# Mutating a minibinder against a Bacillales helix-turn-helix protein

The target, a helix-turn-helix domain-containing protein from Bacillales (possibly one domain of it): MDKEFKLASQLLLLLDSEQRWFTLGEVEKSLHISDKTIRKLVEEIYRQLPATMTIDVSRGKGIFLQRDGRSTTVSEVLSSMFRQTIFYRFMHLLFINGQPYSMEELAEAMFMSTSSLKKLITQLNNHDLKPYKLRITYSTPAVKGNELNIRYFYWKLFGDAYEYT

The starting design, a 91-residue minibinder: MEKVFKAVLKALKGKNKELAKKVVKKLKENLGDDEDKNLEEIAKAFVKAAKEIYEELPEEDKKEFKAIKKEAFDVMGYVYTKEVLEKRKKQ

Structure prediction before any mutation:
Amino acid sequence: MDKEFKLASQLLLLLDSEQRWFTLGEVEKSLHISDKTIRKLVEEIYRQLPATMTIDVSRGKGIFLQRDGRSTTVSEVLSSMFRQTIFYRFMHLLFINGQPYSMEELAEAMFMSTSSLKKLITQLNNHDLKPYKLRITYSTPAVKGNELNIRYFYWKLFGDAYEYT
Amino acid sequence: MEKVFKAVLKALKGKNKELAKKVVKKLKENLGDDEDKNLEEIAKAFVKAAKEIYEELPEEDKKEFKAIKKEAFDVMGYVYTKEVLEKRKKQ
């Protein structure tokens, strides 16, 4: 799964845990990330916030996640961000395809080089898919393994993609 | 899908019988009788049902509902997958 999404989700959940300013020091200590990384993550989250939410940054006060009432949830923002990850987009592409496609065809659909897509597949096989005893083949990429595990993997994937509240 | 709905209801009755019934009712409404839905469509229908119930709940019940929703989702995925695999063994 995309490292940037993992960090952004951790930051958003921290800011949502209390309705107050969090100092930059608190955020740096809690997430073990630099001020530069925090600023990058805030900018990325800001671009994806609905109109009912905003992030305020103050040099002296830190970071504050503001929201309009209780109707807007962080879960909706996280699900939207998750659906935009390279991880989700590729796994979803493999789910909707009825026929095996070539590495080149998949790379084209992902707007990636074949070299980059091979690296992604290797990362998925070593990390995200390994707990499920699943792997993606390289010649005609497809998810291989026990069907119960394939279905369970996708059930959890879609839970993250569409979860509210 | 009827077996799936019964299993979800059974798993949740011990925690909150009324919420469990609401979840199952909304799931039936959103999924209908269509047996051909794929995993993505079923997950979307679950999330839609959960959102509708959450919006109707008093604020005091929303925390408990979040926990019940998570368990119901996990049970549904497990039971649905087992039903699909059992049907394939018979074919």

The site was mostly helical, with an aromatic patch formed by the target's H92, F95, Y154, W155, F158 and Y162, and charged residues such as E147, R151 and E163 nearby. The binder met it mainly through helices 3 and 4. All structures and binding effects described here were computed, not measured in a laboratory. Each variant was built on the best design so far, called the parent, and compared with it.

1. The N38I variant was predicted to be a weaker binder than the parent. The loop asparagine had rested against the target's F95, but isoleucine, though more hydrophobic, made no steady contact. The binder's neighboring L39 lost F95 too, suggesting that the branched side chain unsettled the approach to helix 3.

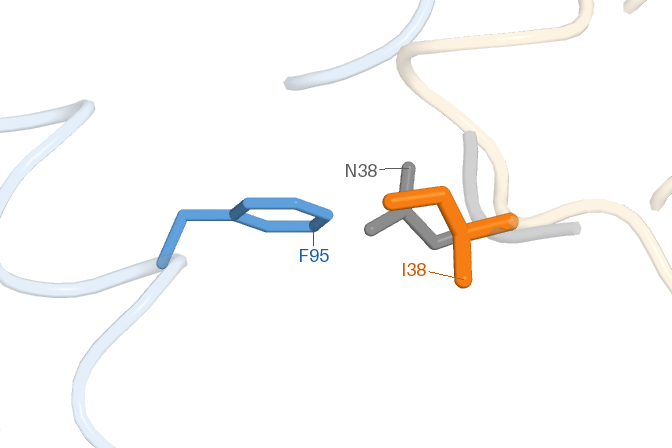
N38I beside the target's F95, with the old side chain in gray, the new one in orange and target residues in blue. Each close-up shows one of several predicted models, with close polar atoms joined by dashes; the text goes by what most predictions agree on, which may be fewer bonds.

2. Grafting Y54L onto the parent left its modelled grip about the same. Neither tyrosine nor leucine at this helix 3 position touched the target consistently, so there was little to gain or lose.

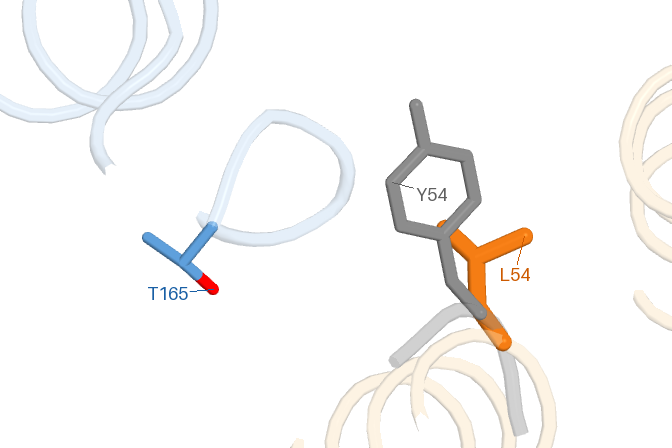
Y54L with the target's T165.

3. Once E40D was in the sequence, predicted affinity was far lower. Glutamate in helix 3 had hydrogen-bonded to the target's H92 and Y162 while lying against F95, F158 and Y162. Aspartate keeps the charge but is one carbon shorter. Lost reach may have mattered, but the variant could not be placed reliably on the target, leaving no contacts to inspect.

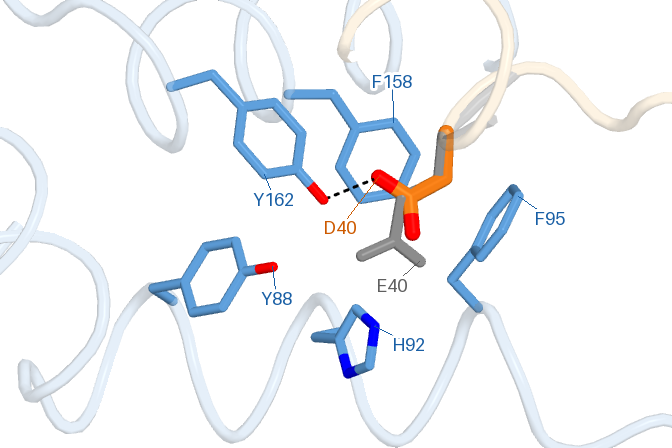
E40D among the target's Y88, H92, F95, F158 and Y162.

4. Following F73Y, the modelled complex was more stable. Phenylalanine in helix 4 had leaned on the target's W155 and G159, with a hydrogen bond from its own backbone to W155. Tyrosine kept all this and added hydrogen bonds to the backbone of both residues, presumably through its hydroxyl. This variant became the parent.

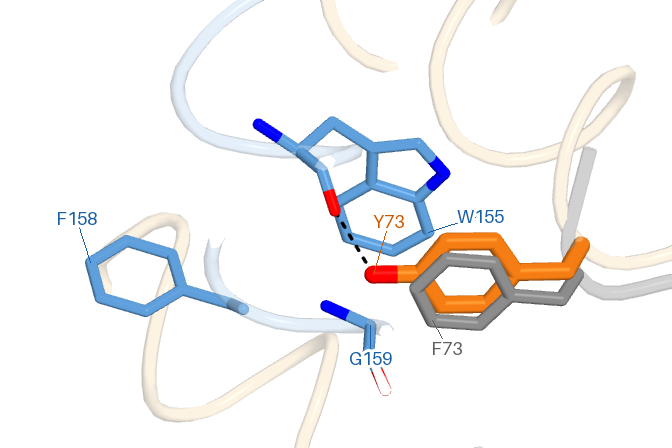
F73Y with the target's W155, F158 and G159.

5. When the binder took on I42V, M76F and T81I, its predicted engagement was enhanced. The smaller V42 in helix 3 and the aromatic F76 in helix 4 both stayed against the target's W155. Further along helix 4, I81 kept threonine's contacts with the target's L148 and R151 and also reached W155. A more hydrophobic surround for the tryptophan plausibly helped, though no single mutation can be credited. All three were carried forward.

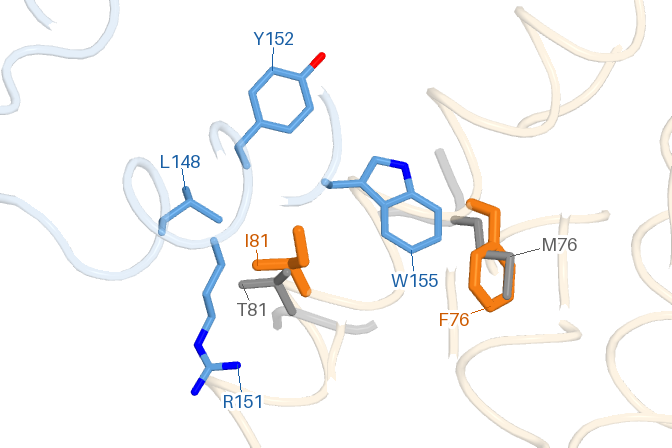
T81I and M76F with the target's L148, R151, Y152 and W155.

6. Computed binding strength with V47H, Y73F and F76N seemed far lower than for the parent. H47 in helix 3 kept valine's contacts with the target's Y162 and E163 and added Y164. However, F73 gave up tyrosine's extra hydrogen bonds, and the small, polar N76 lost hold of the target's W155. The reversion at 73 probably contributed, given variant 4, but the other two mutations could not be judged separately.

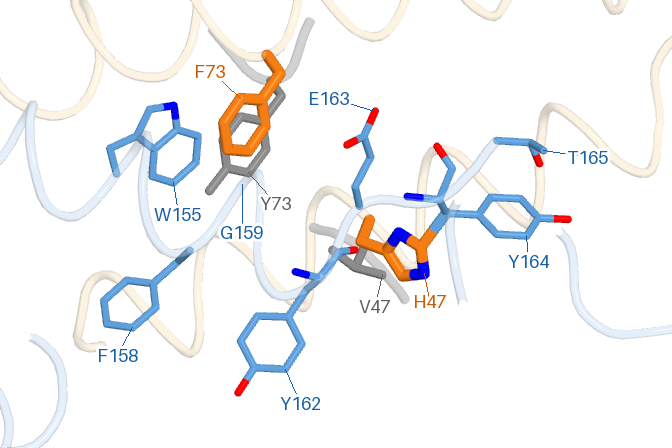
Y73F and V47H with the target's W155, F158, G159 and Y162 through T165.

7. The E40D variant, now built on the parent from variant 5, was predicted to bind much like that parent. Aspartate still touched the target's F95 and F158 but lacked glutamate's hydrogen bonds to H92 and Y162. The mutations adopted since variant 3 may have made those bonds dispensable. The parent kept E40.

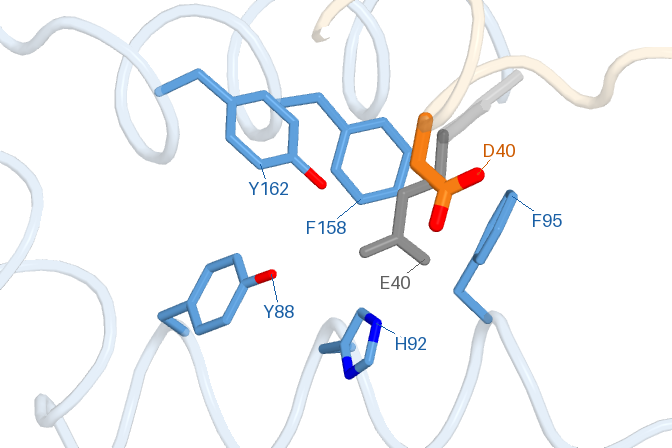
E40D with the target's Y88, H92, F95, F158 and Y162.

8. Introducing E40Y loosened the modelled grip. Tyrosine lay against the target's F158 and Y162 and still hydrogen-bonded to Y162, but lost H92 and F95. Since aspartate had just done without the H92 bond, the ring's bulk or the missing negative charge seemed a likelier cause.

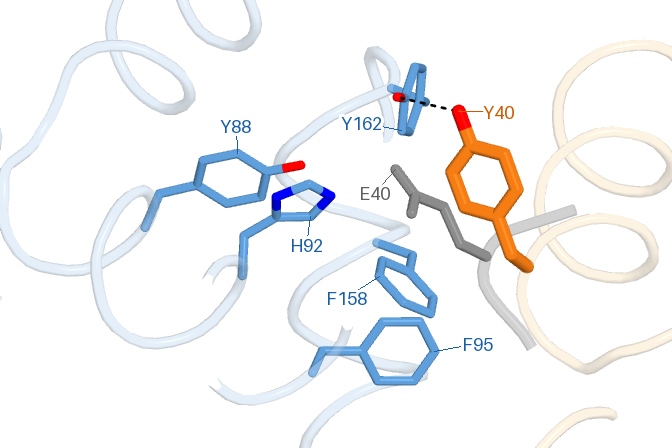
E40Y among the target's Y88, H92, F95, F158 and Y162.

9. With A43L, K69R and R88Q in place, expected affinity was far lower. Alanine in helix 3 had sat against the target's W155 and F158, and leucine extended to G159 and Y162 as well, perhaps crowding a tight spot. In helix 4, R69 touched the target's Y164 instead of E163. Q88 only grazed the target's R151, removing a like-charge pairing. Any benefit from that was outweighed, though the loss could not be pinned on one mutation.

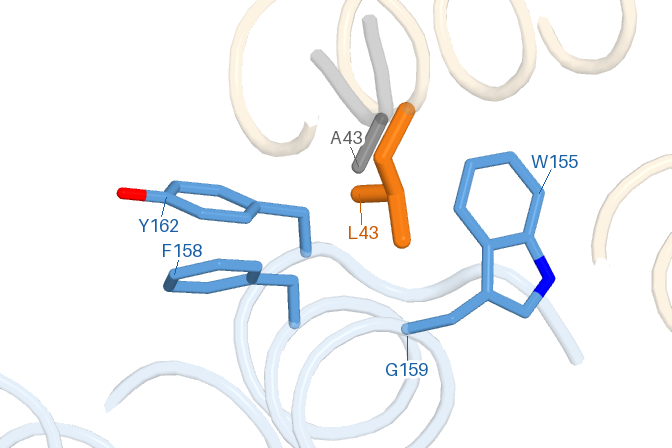
A43L with the target's W155, F158, G159 and Y162.

10. After L39F, the predicted complex was less stable. Phenylalanine touched the same target residues as the helix 3 leucine had: F95, R151, Y154 and W155. The binder's V47, two turns along, slipped off the target's E163. The contacts explained little, but a rigid ring may have fitted this pocket less well than leucine.

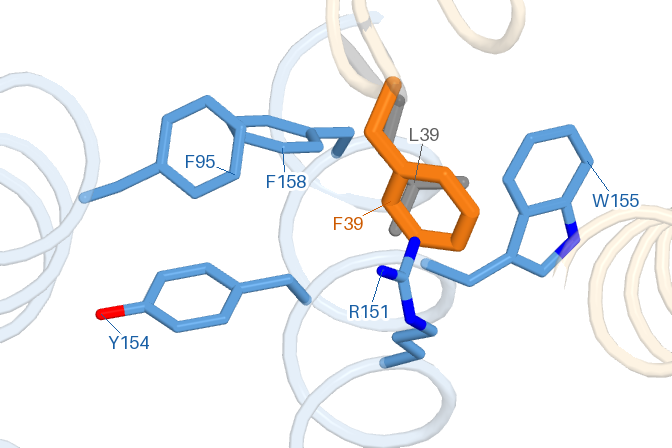
L39F with the target's F95, R151, Y154, W155 and F158.

11. With N38D, the binder's computed engagement was roughly preserved. Aspartate only brushed the target's F95, where asparagine had rested, and the binder's E40 also lost that contact. Touching F95 from this loop was apparently optional, and a small polar side chain may simply have suited it better than isoleucine. The parent kept N38.

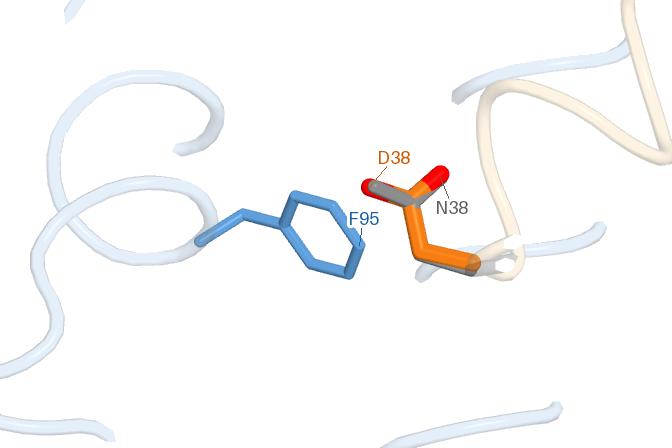
N38D beside the target's F95.

12. Predicted binding strength for the E40W variant came out below the parent's. Tryptophan kept the target's F158 and Y162 but lost F95 and glutamate's hydrogen bonds. New contacts from the binder's D74 and Y78, to the target's K156 and L148 respectively, did not compensate. As with tyrosine, a large neutral ring seemed ill-suited here.

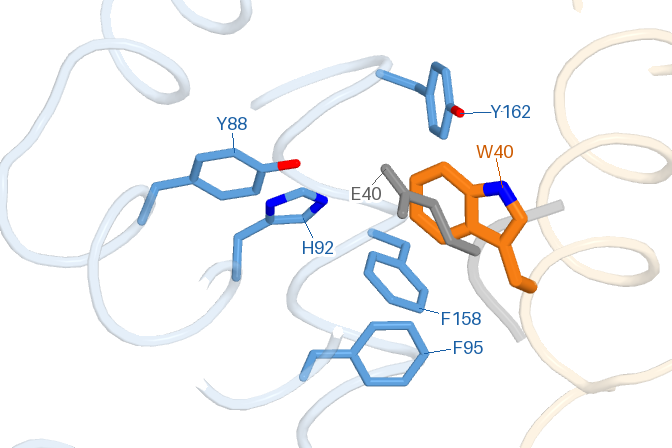
E40W among the target's Y88, H92, F95, F158 and Y162.

13. The V23F variant was predicted to be a stronger binder than the parent. Neither side chain at this helix 2 position made steady contact with the target, so the contacts did not explain the gain. Phenylalanine may have improved packing within the binder. This variant became the parent.

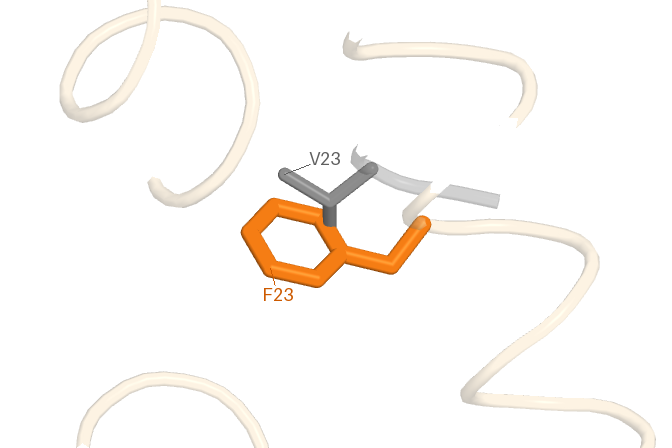
V23F, with no target residue close enough to be drawn.

14. Adding E40W to this new parent weakened its modelled grip. Tryptophan again touched only the target's F158 and Y162, without glutamate's hydrogen bonds. The binder's N38 and L39 both lost the target's F95, and L39 also lost Y154, while D74 gained a salt bridge to the target's K156. The bulky ring may have nudged the start of helix 3 away.

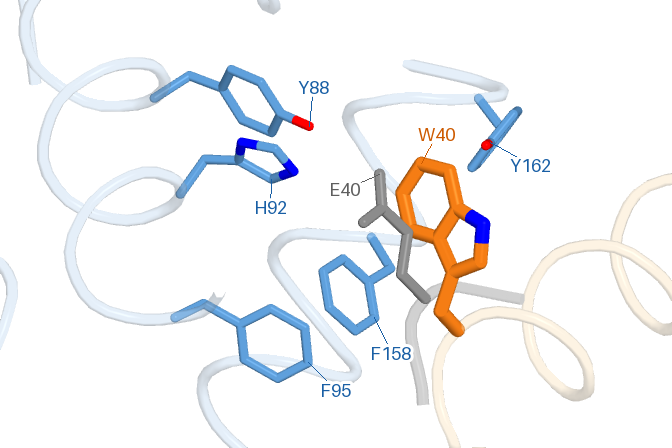
E40W with the target's Y88, H92, F95, F158 and Y162.

15. Once V84A was introduced, predicted affinity was essentially unchanged. Valine in helix 4 had only skimmed the target's R151, and alanine did the same, so trimming it gave up little. The parent kept V84.

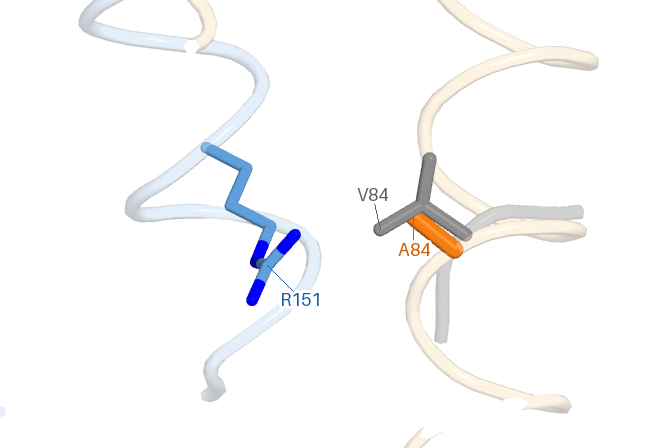
V84A beside the target's R151.

The best design was variant 13, carrying V23F, I42V, F73Y, M76F and T81I. It was predicted to bind far better than the starting design, with a confidently modelled interface.

Its sequence: MEKVFKAVLKALKGKNKELAKKFVKKLKENLGDDEDKNLEEVAKAFVKAAKEIYEELPEEDKKEFKAIKKEAYDVFGYVYIKEVLEKRKKQ

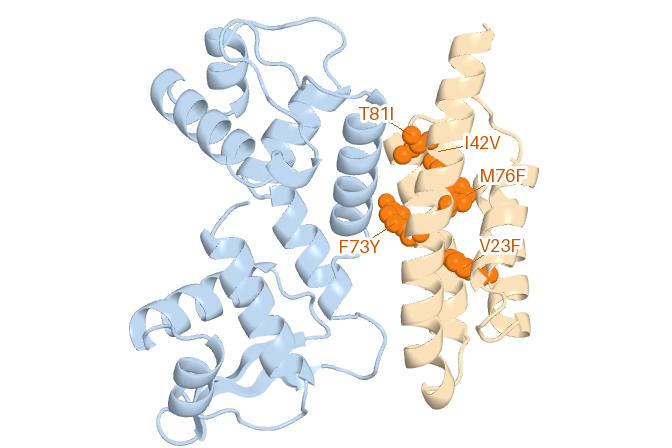
The final complex, with the target in pale blue, the binder in pale orange and the side chains that differ from the start as orange spheres.

## What this target wants

The predictions favored a close hydrophobic fit around the target's W155, supplied by the binder's L39, V42, A43, Y73 and F76. Tyrosine was preferred to phenylalanine at 73, where it added hydrogen bonds to the target's backbone, and leucine to phenylalanine at 39. Along helix 4, the binder's I81 and L85 both lay against the target's R151, while K69 and R88 formed salt bridges with the target's E163 and E147. Away from the interface, phenylalanine was favored over valine at 23.

At binder position 40, the predictions favored an acidic side chain. Glutamate, which reached the target's H92 and Y162, was the safer choice, since aspartate was tolerated only on a later parent. Position 38 accepted small polar residues, and the changes tried at 54 and 84 mattered little.

The predictions argued against aromatic rings at 39 and 40 and isoleucine at 38. A larger residue at 43 and a polar one at 76 also warranted caution, although each was tested only alongside other mutations.